# Mutations in a nanobody against a GIY-YIG nuclease: a position-by-position note

Target, GIY-YIG nuclease (the sequence may be one domain of it): MTKIIGTYKIINKKTQKYYYGSSKNIYVRIIQHKSQLKNNKHHCVYLQNSYNKYGKDSFYYEIDKICNDIDDALKQEQYVIDNNKENLYNISKLTSGGDIITNHPNREQILRKIKESRN

Starting design, a nanobody (VHH) numbered sequentially along the chain: EVQLQASGGGLVQPGGSLRLSCAASGITVSDYDTSWYRQAPGKQREVVATIFVNGILAYQDSVEGRFTISRDMAKNTVYLQMNSLKPEDTAVYFCNADNDEDENGDYWGQGTQVTVSS

Structure prediction before any mutation:
């Protein structure tokens, strides 16, 4: 089977900053990230701004840890976020399977404004 | 019982086109993230394209601009239109439906062979 559960990085080669995520299906999640970034619709504003500034060719994607289940992957994601002070595009200390924006204190308000500006 | 029936493979020359179909029964395709995967001899199966429940489309870099994933709700069918085919696209293609709310929600179709050869 081709589903890989675990964690992954989206890394800016120029700055060494990265986005850290987890998924029940890493490869599908990665192509989802690529589509969102290409279309200027990624949920992580810092990553999207960096992508727009440095361009597609400055970013690469790698699996970090293969996990037995999603709970292990979520624990690893949270561990990395808690122990990285300045190099992450992720802005939340809380994670939920790659949808960390849901737990951000003001993300609902931010997401509503993004939707309104797109229309 | 869930069944995904993949079809439409064949032998085609480089630059040619094929359209793969994945007819589903036992599920409604729009309730699932639906993907096409491919597996070349001696290689791991890899995702080629996905249409997500929310309608977002995503493609592997090597096929973007050449392949188009779509679905027909009336026929409960997912398609992969493959244009500008290259020898590197030679593989068995599989459709997949996945849903977080379905505990066993990782359904696979039988493969259909695509061969791109001069």
């Amino acid at each position: 089977m081709t589903k890989i559960i675990g964690t992954y990085k989206i890394i800016n080669k120029k700055t060494q900053k990265y986005y850290y995520g987890s998924s029940k299906n890493i490869y599908v999640r990665i192509i989802q990230h690529k589509s969102q970034l290409k279309n200027n619709k990624h949920h992580c504003v810092y990553l999207q701004n960096s992508y727009n500034k440095y361009g597609k060719d400055s970013f690469y994607y790698e699996i970090d840890k293969i996990c037995n289940d999603i709970d292990d992957a979520l624990k690893q994601e949270q561990y990395v976020i808690d122990n990285n002070k300045e190099n992450l595009y992720n802005i939340s200390k809380l994670t939920s399977g790659g949808d960390i924006i849901t737990n951000h204190p003001n993300r609902e308000q931010i997401l509503r404004k993004i939707k309104e500006s797109r229309n | 019982e869930v069944q995904l029936q993949a079809s439409g493979g064949g032998l085609v020359q480089p630059g040619g086109s094929l359209r793969l179909s994945c007819a589903a029964s036992g599920i409604t395709v729009s309730d699932y993230d639906t993907s096409w995967y491919r597996q070349a001899p001696g290689k791991q199966r890899e995702v080629v394209a996905t249409i997500f429940v929310n309608g977002i489309l995503a493609y592997q870099d090597s096929v973007e601009g050449r392949f188009t994933i779509s679905r027909d709700m009336a026929k409960n069918t997912v398609y992969l239109q493959m244009n500008s085919l290259k020898p590197e696209d030679t593989a068995v293609y599989f459709c997949n439906a996945d849903n977080d709310e379905d505990e066993n929600g990782d359904y696979w179709g039988q493969g259909t062979q695509v061969t791109v050869s001069s």

All structures and binding effects described here are computed predictions; none has been measured in an experiment.

## 1. F52Y and L57I

The first candidate carries two CDR2 mutations in the starting design, F to Y at position 52 and L to I at position 57. Predicted affinity decreases sharply, and the starting design remains the current lead. In that lead, F52 packs against V28 and Q32 of the target, while the backbone of L57 hydrogen-bonds to target S35. The candidate has no reliably predicted placement, so its new contacts cannot be read. The added hydroxyl at 52 may suit the contact with V28 poorly, but the two mutations are not separated here.

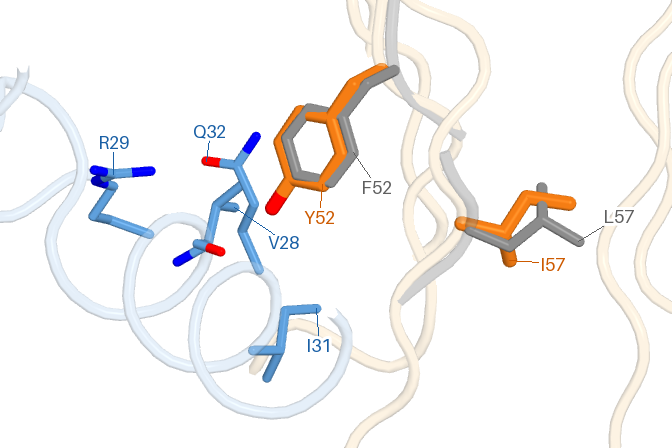
F52Y and L57I laid onto the earlier pose, with target residues V28, R29, I31 and Q32; the old side chains are gray, the new ones orange and the target residues blue. Here and below, any dashes link polar atoms that lie close in one sampled model; the description keeps to bonds found in a majority of the models.

## 2. F52V and A58W

The next candidate again pairs two CDR2 mutations, F to V at position 52 and A to W at position 58. The calculation strongly disfavors it, and the current lead stays in place. Before the change, F52 covers target V28 and Q32, and the small A58 sits against target I31. Afterwards the predicted pose is too uncertain to interpret. A plausible reading is that V offers less surface than F while W is much bulkier than A, though either mutation alone could account for the loss.

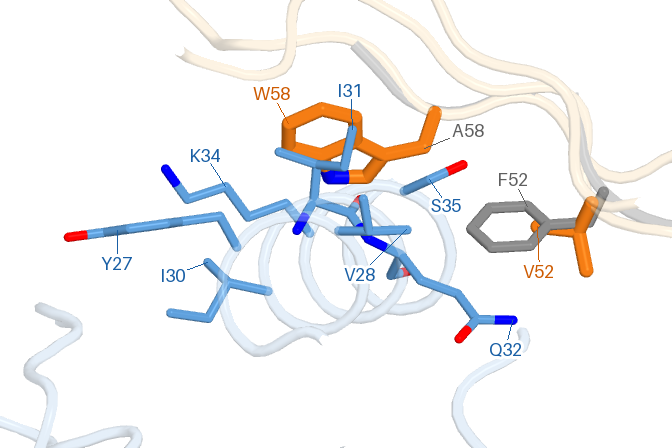
F52V and A58W laid onto the earlier pose, with target residues Y27, V28, I30, I31, Q32, K34 and S35.

## 3. E101D

This candidate has a single CDR3 mutation, E to D at position 101, which shortens the side chain and keeps its negative charge. Predicted binding is much weaker, so the current lead does not change. E101 has no steady contact with the target in the lead, and the candidate yields no dependable pose. The contacts therefore do not explain why so conservative a mutation costs so much.

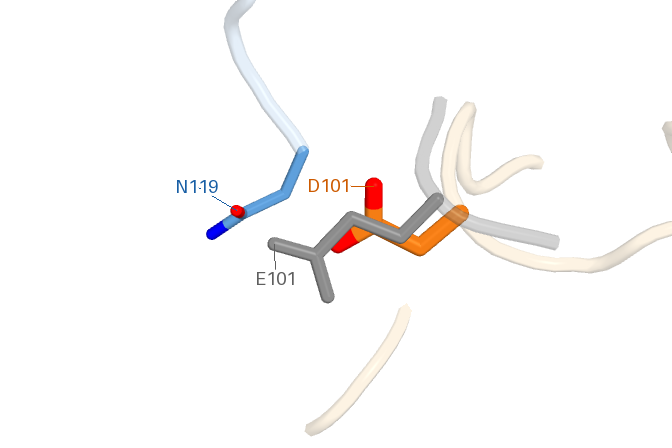
E101D, shown with target residue N119.

## 4. D98E and D100P

Two CDR3 mutations come together here, D to E at position 98 and D to P at position 100. Predicted affinity increases, and this candidate becomes the current lead. Residue 98 keeps its salt bridge with target K3, as expected when one acid replaces another. D100 only grazes target K24, and P100 has no steady contact in its place. Elsewhere in the binder, N96 gains a hydrogen bond to K3 and W108 now packs on T2 and K3, while D106 no longer packs on K3. The improvement belongs to the pair, since neither mutation is tested alone.

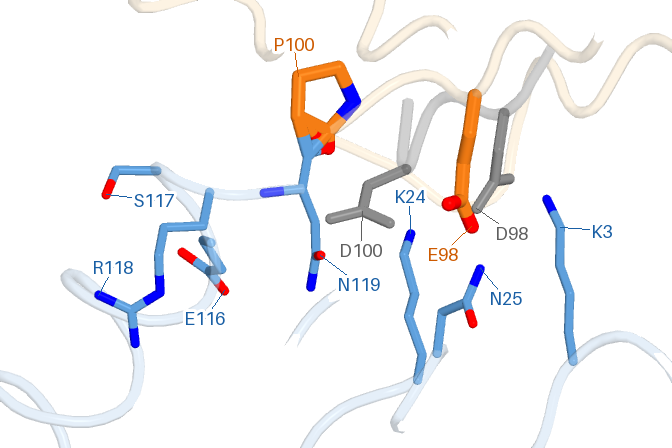
D98E and D100P, with target residues K3, K24, N25, E116, S117, R118 and N119.

## 5. D102W

At position 102, also in CDR3, D is replaced by W. The calculation disfavors this heavily, and the current lead is kept. D102 makes only marginal contact with target K24, and the candidate has no trustworthy pose to compare. The mutation removes a negative charge close to a lysine and adds a large aromatic ring, and either change may contribute to the predicted loss.

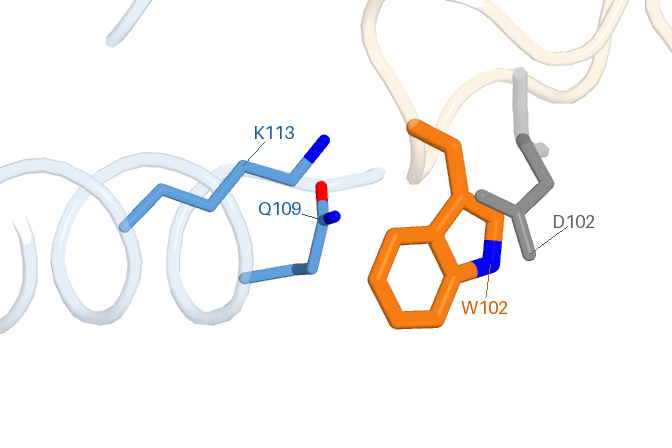
D102W, with target residues Q109 and K113.

## 6. E98W

Position 98 changes again, this time from E to W. The mutation is predicted to boost binding, and the candidate takes over as the current lead. E98 forms a salt bridge with target K3. W98 gives up that charge pairing and instead packs across K3, K24 and N25, while W108 loses its packing on K3. The likely reason for the gain is the broad surface of the indole, which can lie against the carbon chains of lysines as well as against N25. In the prediction, this outweighs the lost salt bridge.

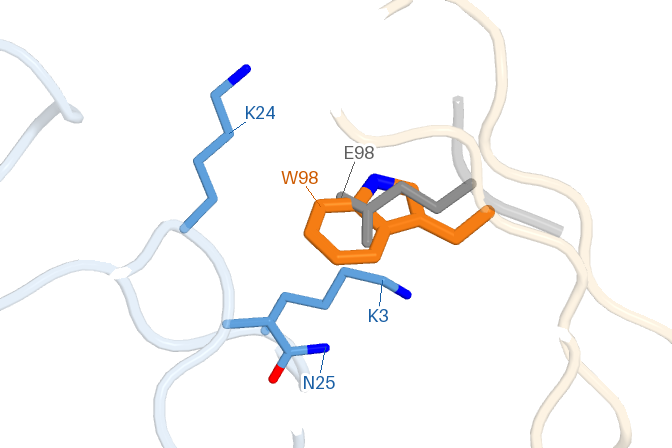
E98W, with target residues K3, K24 and N25.

## 7. F52Y

F to Y at position 52 now appears alone, in the current lead. Predicted affinity is far lower, and the lead stands. F52 still packs on target V28 and Q32 before the change, and once more no confident placement emerges after it. Because this candidate isolates the mutation, the predicted penalty can be assigned to the tyrosine itself. The two side chains differ only by a hydroxyl, so the added polarity is the probable cause.

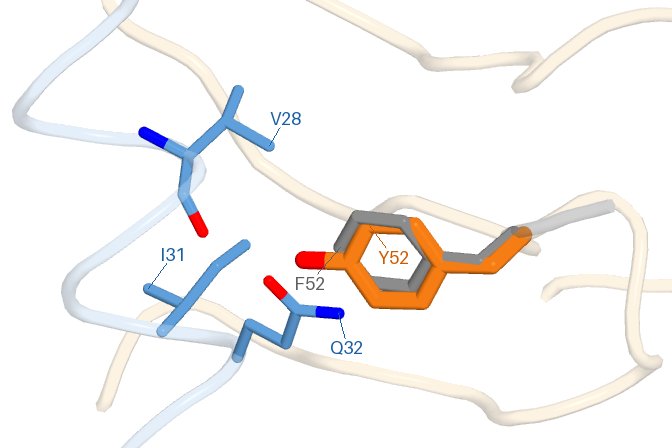
F52Y laid onto the earlier pose, with target residues V28, I31 and Q32.

## 8. Y59I

In CDR2, Y becomes I at position 59. Predicted binding weakens by a wide margin, leaving the current lead as it was. Y59 has only a slight contact with target I31, and the candidate's pose is not defined well enough to show what replaces it. Loss of the aromatic ring may matter, but so small a contact does not by itself account for so large an effect.

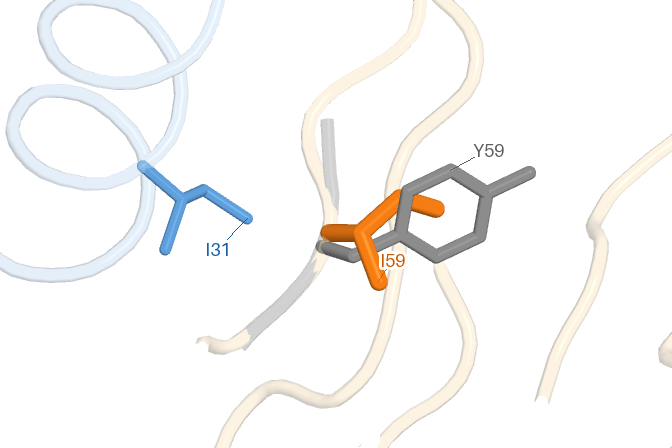
Y59I laid onto the earlier pose, with target residue I31.

## 9. E101V

Here E gives way to V at position 101 in CDR3. Predicted affinity is lower, though the drop is smaller than for E101D, and the current lead is retained. In this lead, E101 hydrogen-bonds to target Q109. V101 has no polar group in its side chain to replace that bond, and it merely brushes target K24. Losing the hydrogen bond is a reasonable explanation for the predicted decrease.

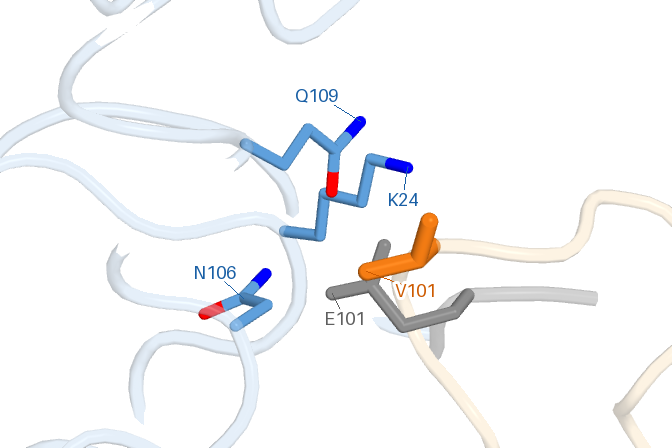
E101V, with target residues K24, N106 and Q109.

## 10. N54S

This candidate exchanges N for S at position 54, in CDR2. The result is a steep predicted decrease in affinity, and the current lead carries on. N54 makes no steady contact with the target, and no well-defined pose is obtained for the serine version. Nothing in the contacts explains the outcome. An effect on the loop itself is possible but is not shown.

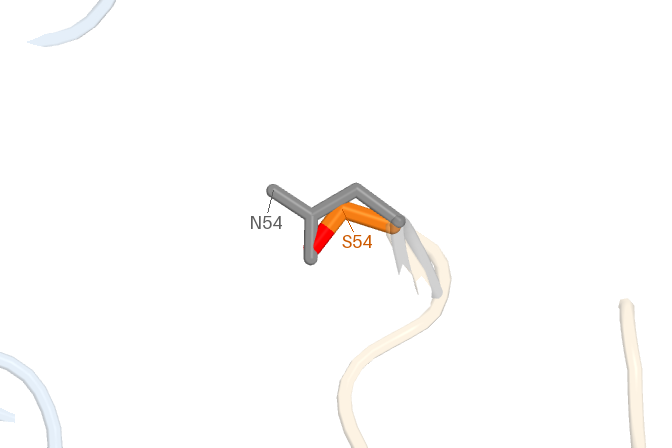
N54S laid onto the earlier pose, with no target residue close enough to be drawn.

## 11. Y59N

Position 59 is revisited with Y to N. The mutation is predicted to diminish binding, less severely than Y59I does, and the current lead is unchanged. Both the old tyrosine and the new asparagine touch target I31 only lightly, so the contact list looks the same before and after. Asparagine is smaller and lacks the aromatic ring, which may be why it serves less well, but the contacts do not settle the point.

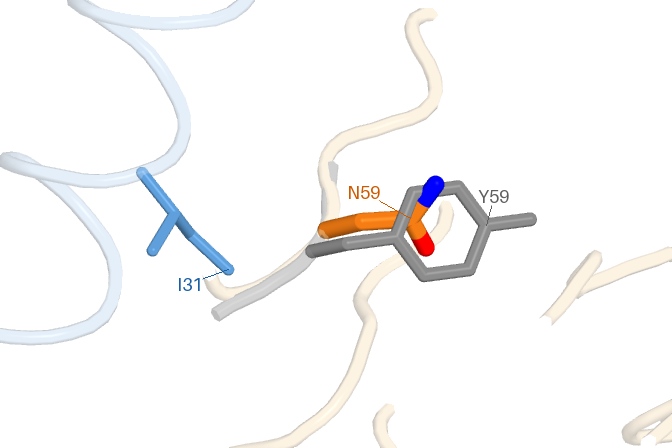
Y59N, with target residue I31.

## 12. W98T

Now W is replaced by T at position 98. Predicted affinity falls steeply, and the current lead keeps its tryptophan. W98 packs on target K3, K24 and N25, whereas the threonine candidate has no confident pose. Threonine is far smaller and has no aromatic surface, so it probably cannot cover the same three residues. It also lacks the negative charge that D98 and E98 used to pair with K3.

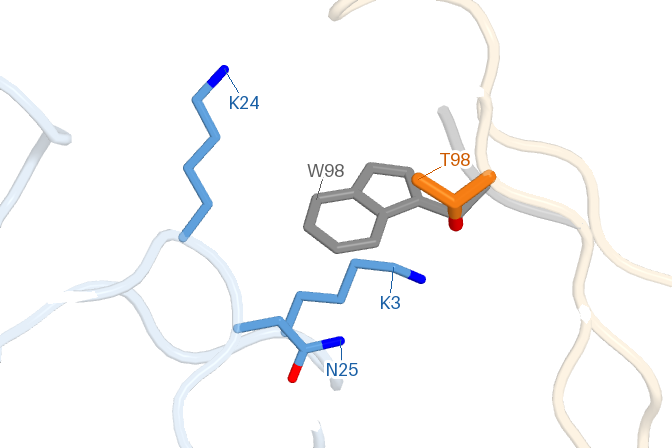
W98T laid onto the earlier pose, with target residues K3, K24 and N25.

## 13. L57W

L is changed to W at position 57, in CDR2. The calculation disfavors the mutation, and the current lead remains. The hydrogen bond from the backbone of residue 57 to target S35 survives, and T50 of the binder even gains packing on target V28. The predicted loss therefore has no visible source in the contacts. The much greater bulk of tryptophan is one possible cause.

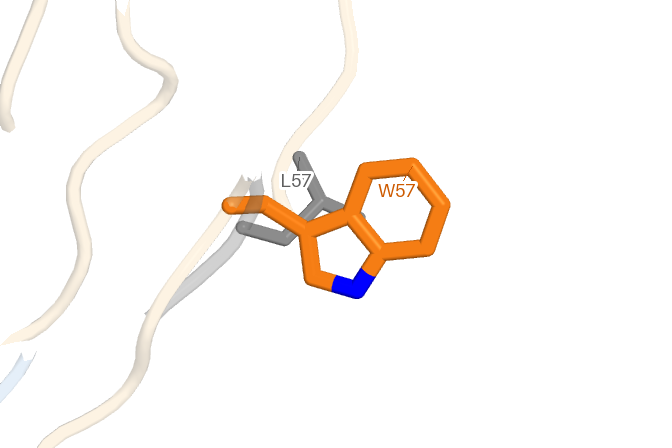
L57W, with no target residue close enough to be drawn.

## 14. E101R

A third mutation at position 101 turns E into R, reversing the charge. Predicted binding is far weaker, and the current lead is kept. The hydrogen bond from E101 to target Q109 disappears, R101 finds no steady contact, and the whole predicted pose shifts. A positive charge is likely to be unwelcome beside a target surface that already presents K3 and K24.

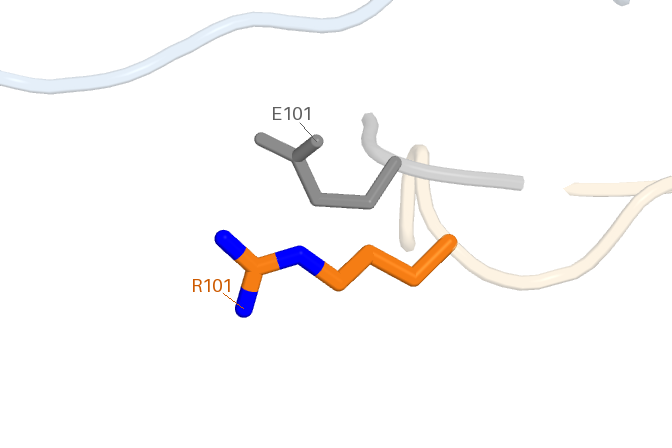
E101R, with the old binder laid onto the new pose and no target residue close enough to be drawn.

## 15. T50S

At position 50 in CDR2, T is trimmed to S. Predicted affinity is essentially unchanged, so the current lead is not replaced. Both residues make the same slight contacts with target V28 and I31. The mutation removes one methyl group and keeps the hydroxyl, which fits a neutral prediction.

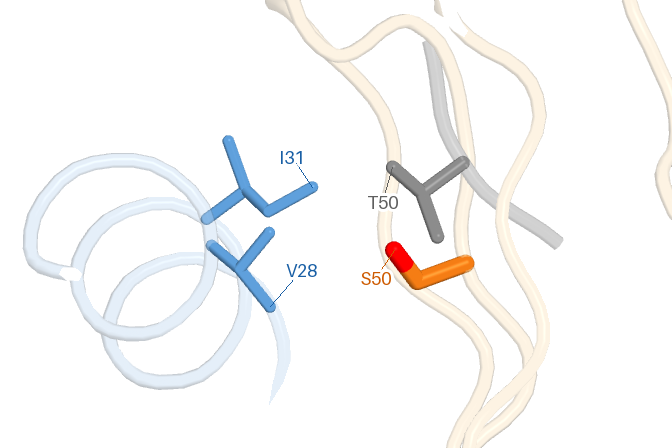
T50S, with target residues V28 and I31.

## 16. I56L

I is replaced by L at position 56, in CDR2. Predicted binding is stronger, and the candidate becomes the current lead. I56 only skims target S35 and Q36, while L56 packs properly on S35. The two side chains match in size and hydrophobicity, so the difference probably lies in their branching, which appears to let leucine reach S35 better.

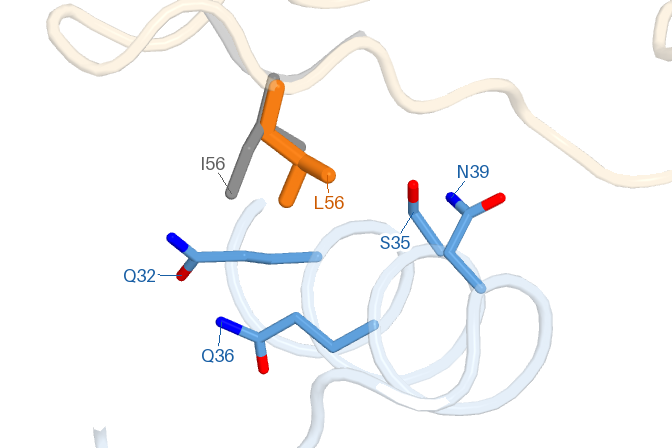
I56L, with target residues Q32, S35, Q36 and N39.

## Final design

The best design overall is this last lead, which differs from the start by D98W, D100P and I56L. Its predicted affinity is much higher than that of the starting design, and its predicted interface is confident.

Final design: EVQLQASGGGLVQPGGSLRLSCAASGITVSDYDTSWYRQAPGKQREVVATIFVNGLLAYQDSVEGRFTISRDMAKNTVYLQMNSLKPEDTAVYFCNAWNPEDENGDYWGQGTQVTVSS

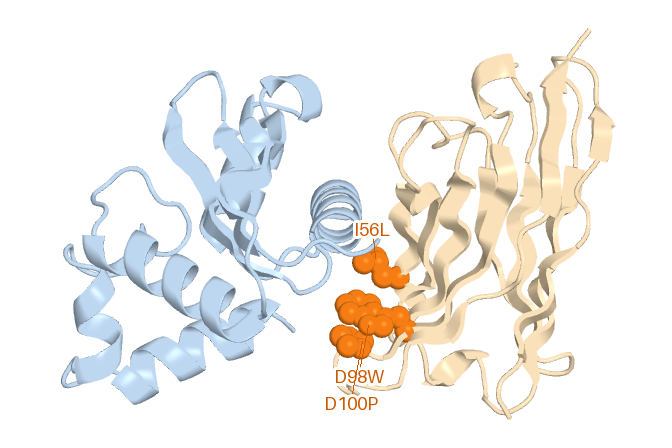
The whole final complex, with the target in pale blue, the binder in pale orange and the side chains that differ from the start as orange spheres.

## What this target wants from a binder

The predictions favor a broad aromatic side chain at position 98, where W covers K3, K24 and N25. An acid there can pair with K3 but ranks lower, and T is strongly disfavored. P100 arrives together with D98E, so its own share is unknown; in the final design its backbone hydrogen-bonds to K24.

In CDR2, F52 should stay a plain aromatic against V28 and Q32, since Y alone is heavily penalized. L at 56 is favored for packing on S35. L57 is best kept, as W is disfavored despite an intact backbone hydrogen bond, and I fails only in company with F52Y. Position 50 tolerates T or S.

E101 is worth keeping: D, V and R all lower predicted affinity, although its contacts explain this only in part. Y59 and N54 also resist the mutations tried, for reasons the contacts leave open.

The target's lysines invite acids, and the final design pairs D61 with K34, E64 with K38 and D106 with K3. Y37, R45 and W108 pack on T2, and V47 packs on Y27, V28 and I31. These positions are never mutated, so their importance is inferred from contacts alone. The predictions advise against a positive charge at 101, a tryptophan at 102 and a small side chain at 98.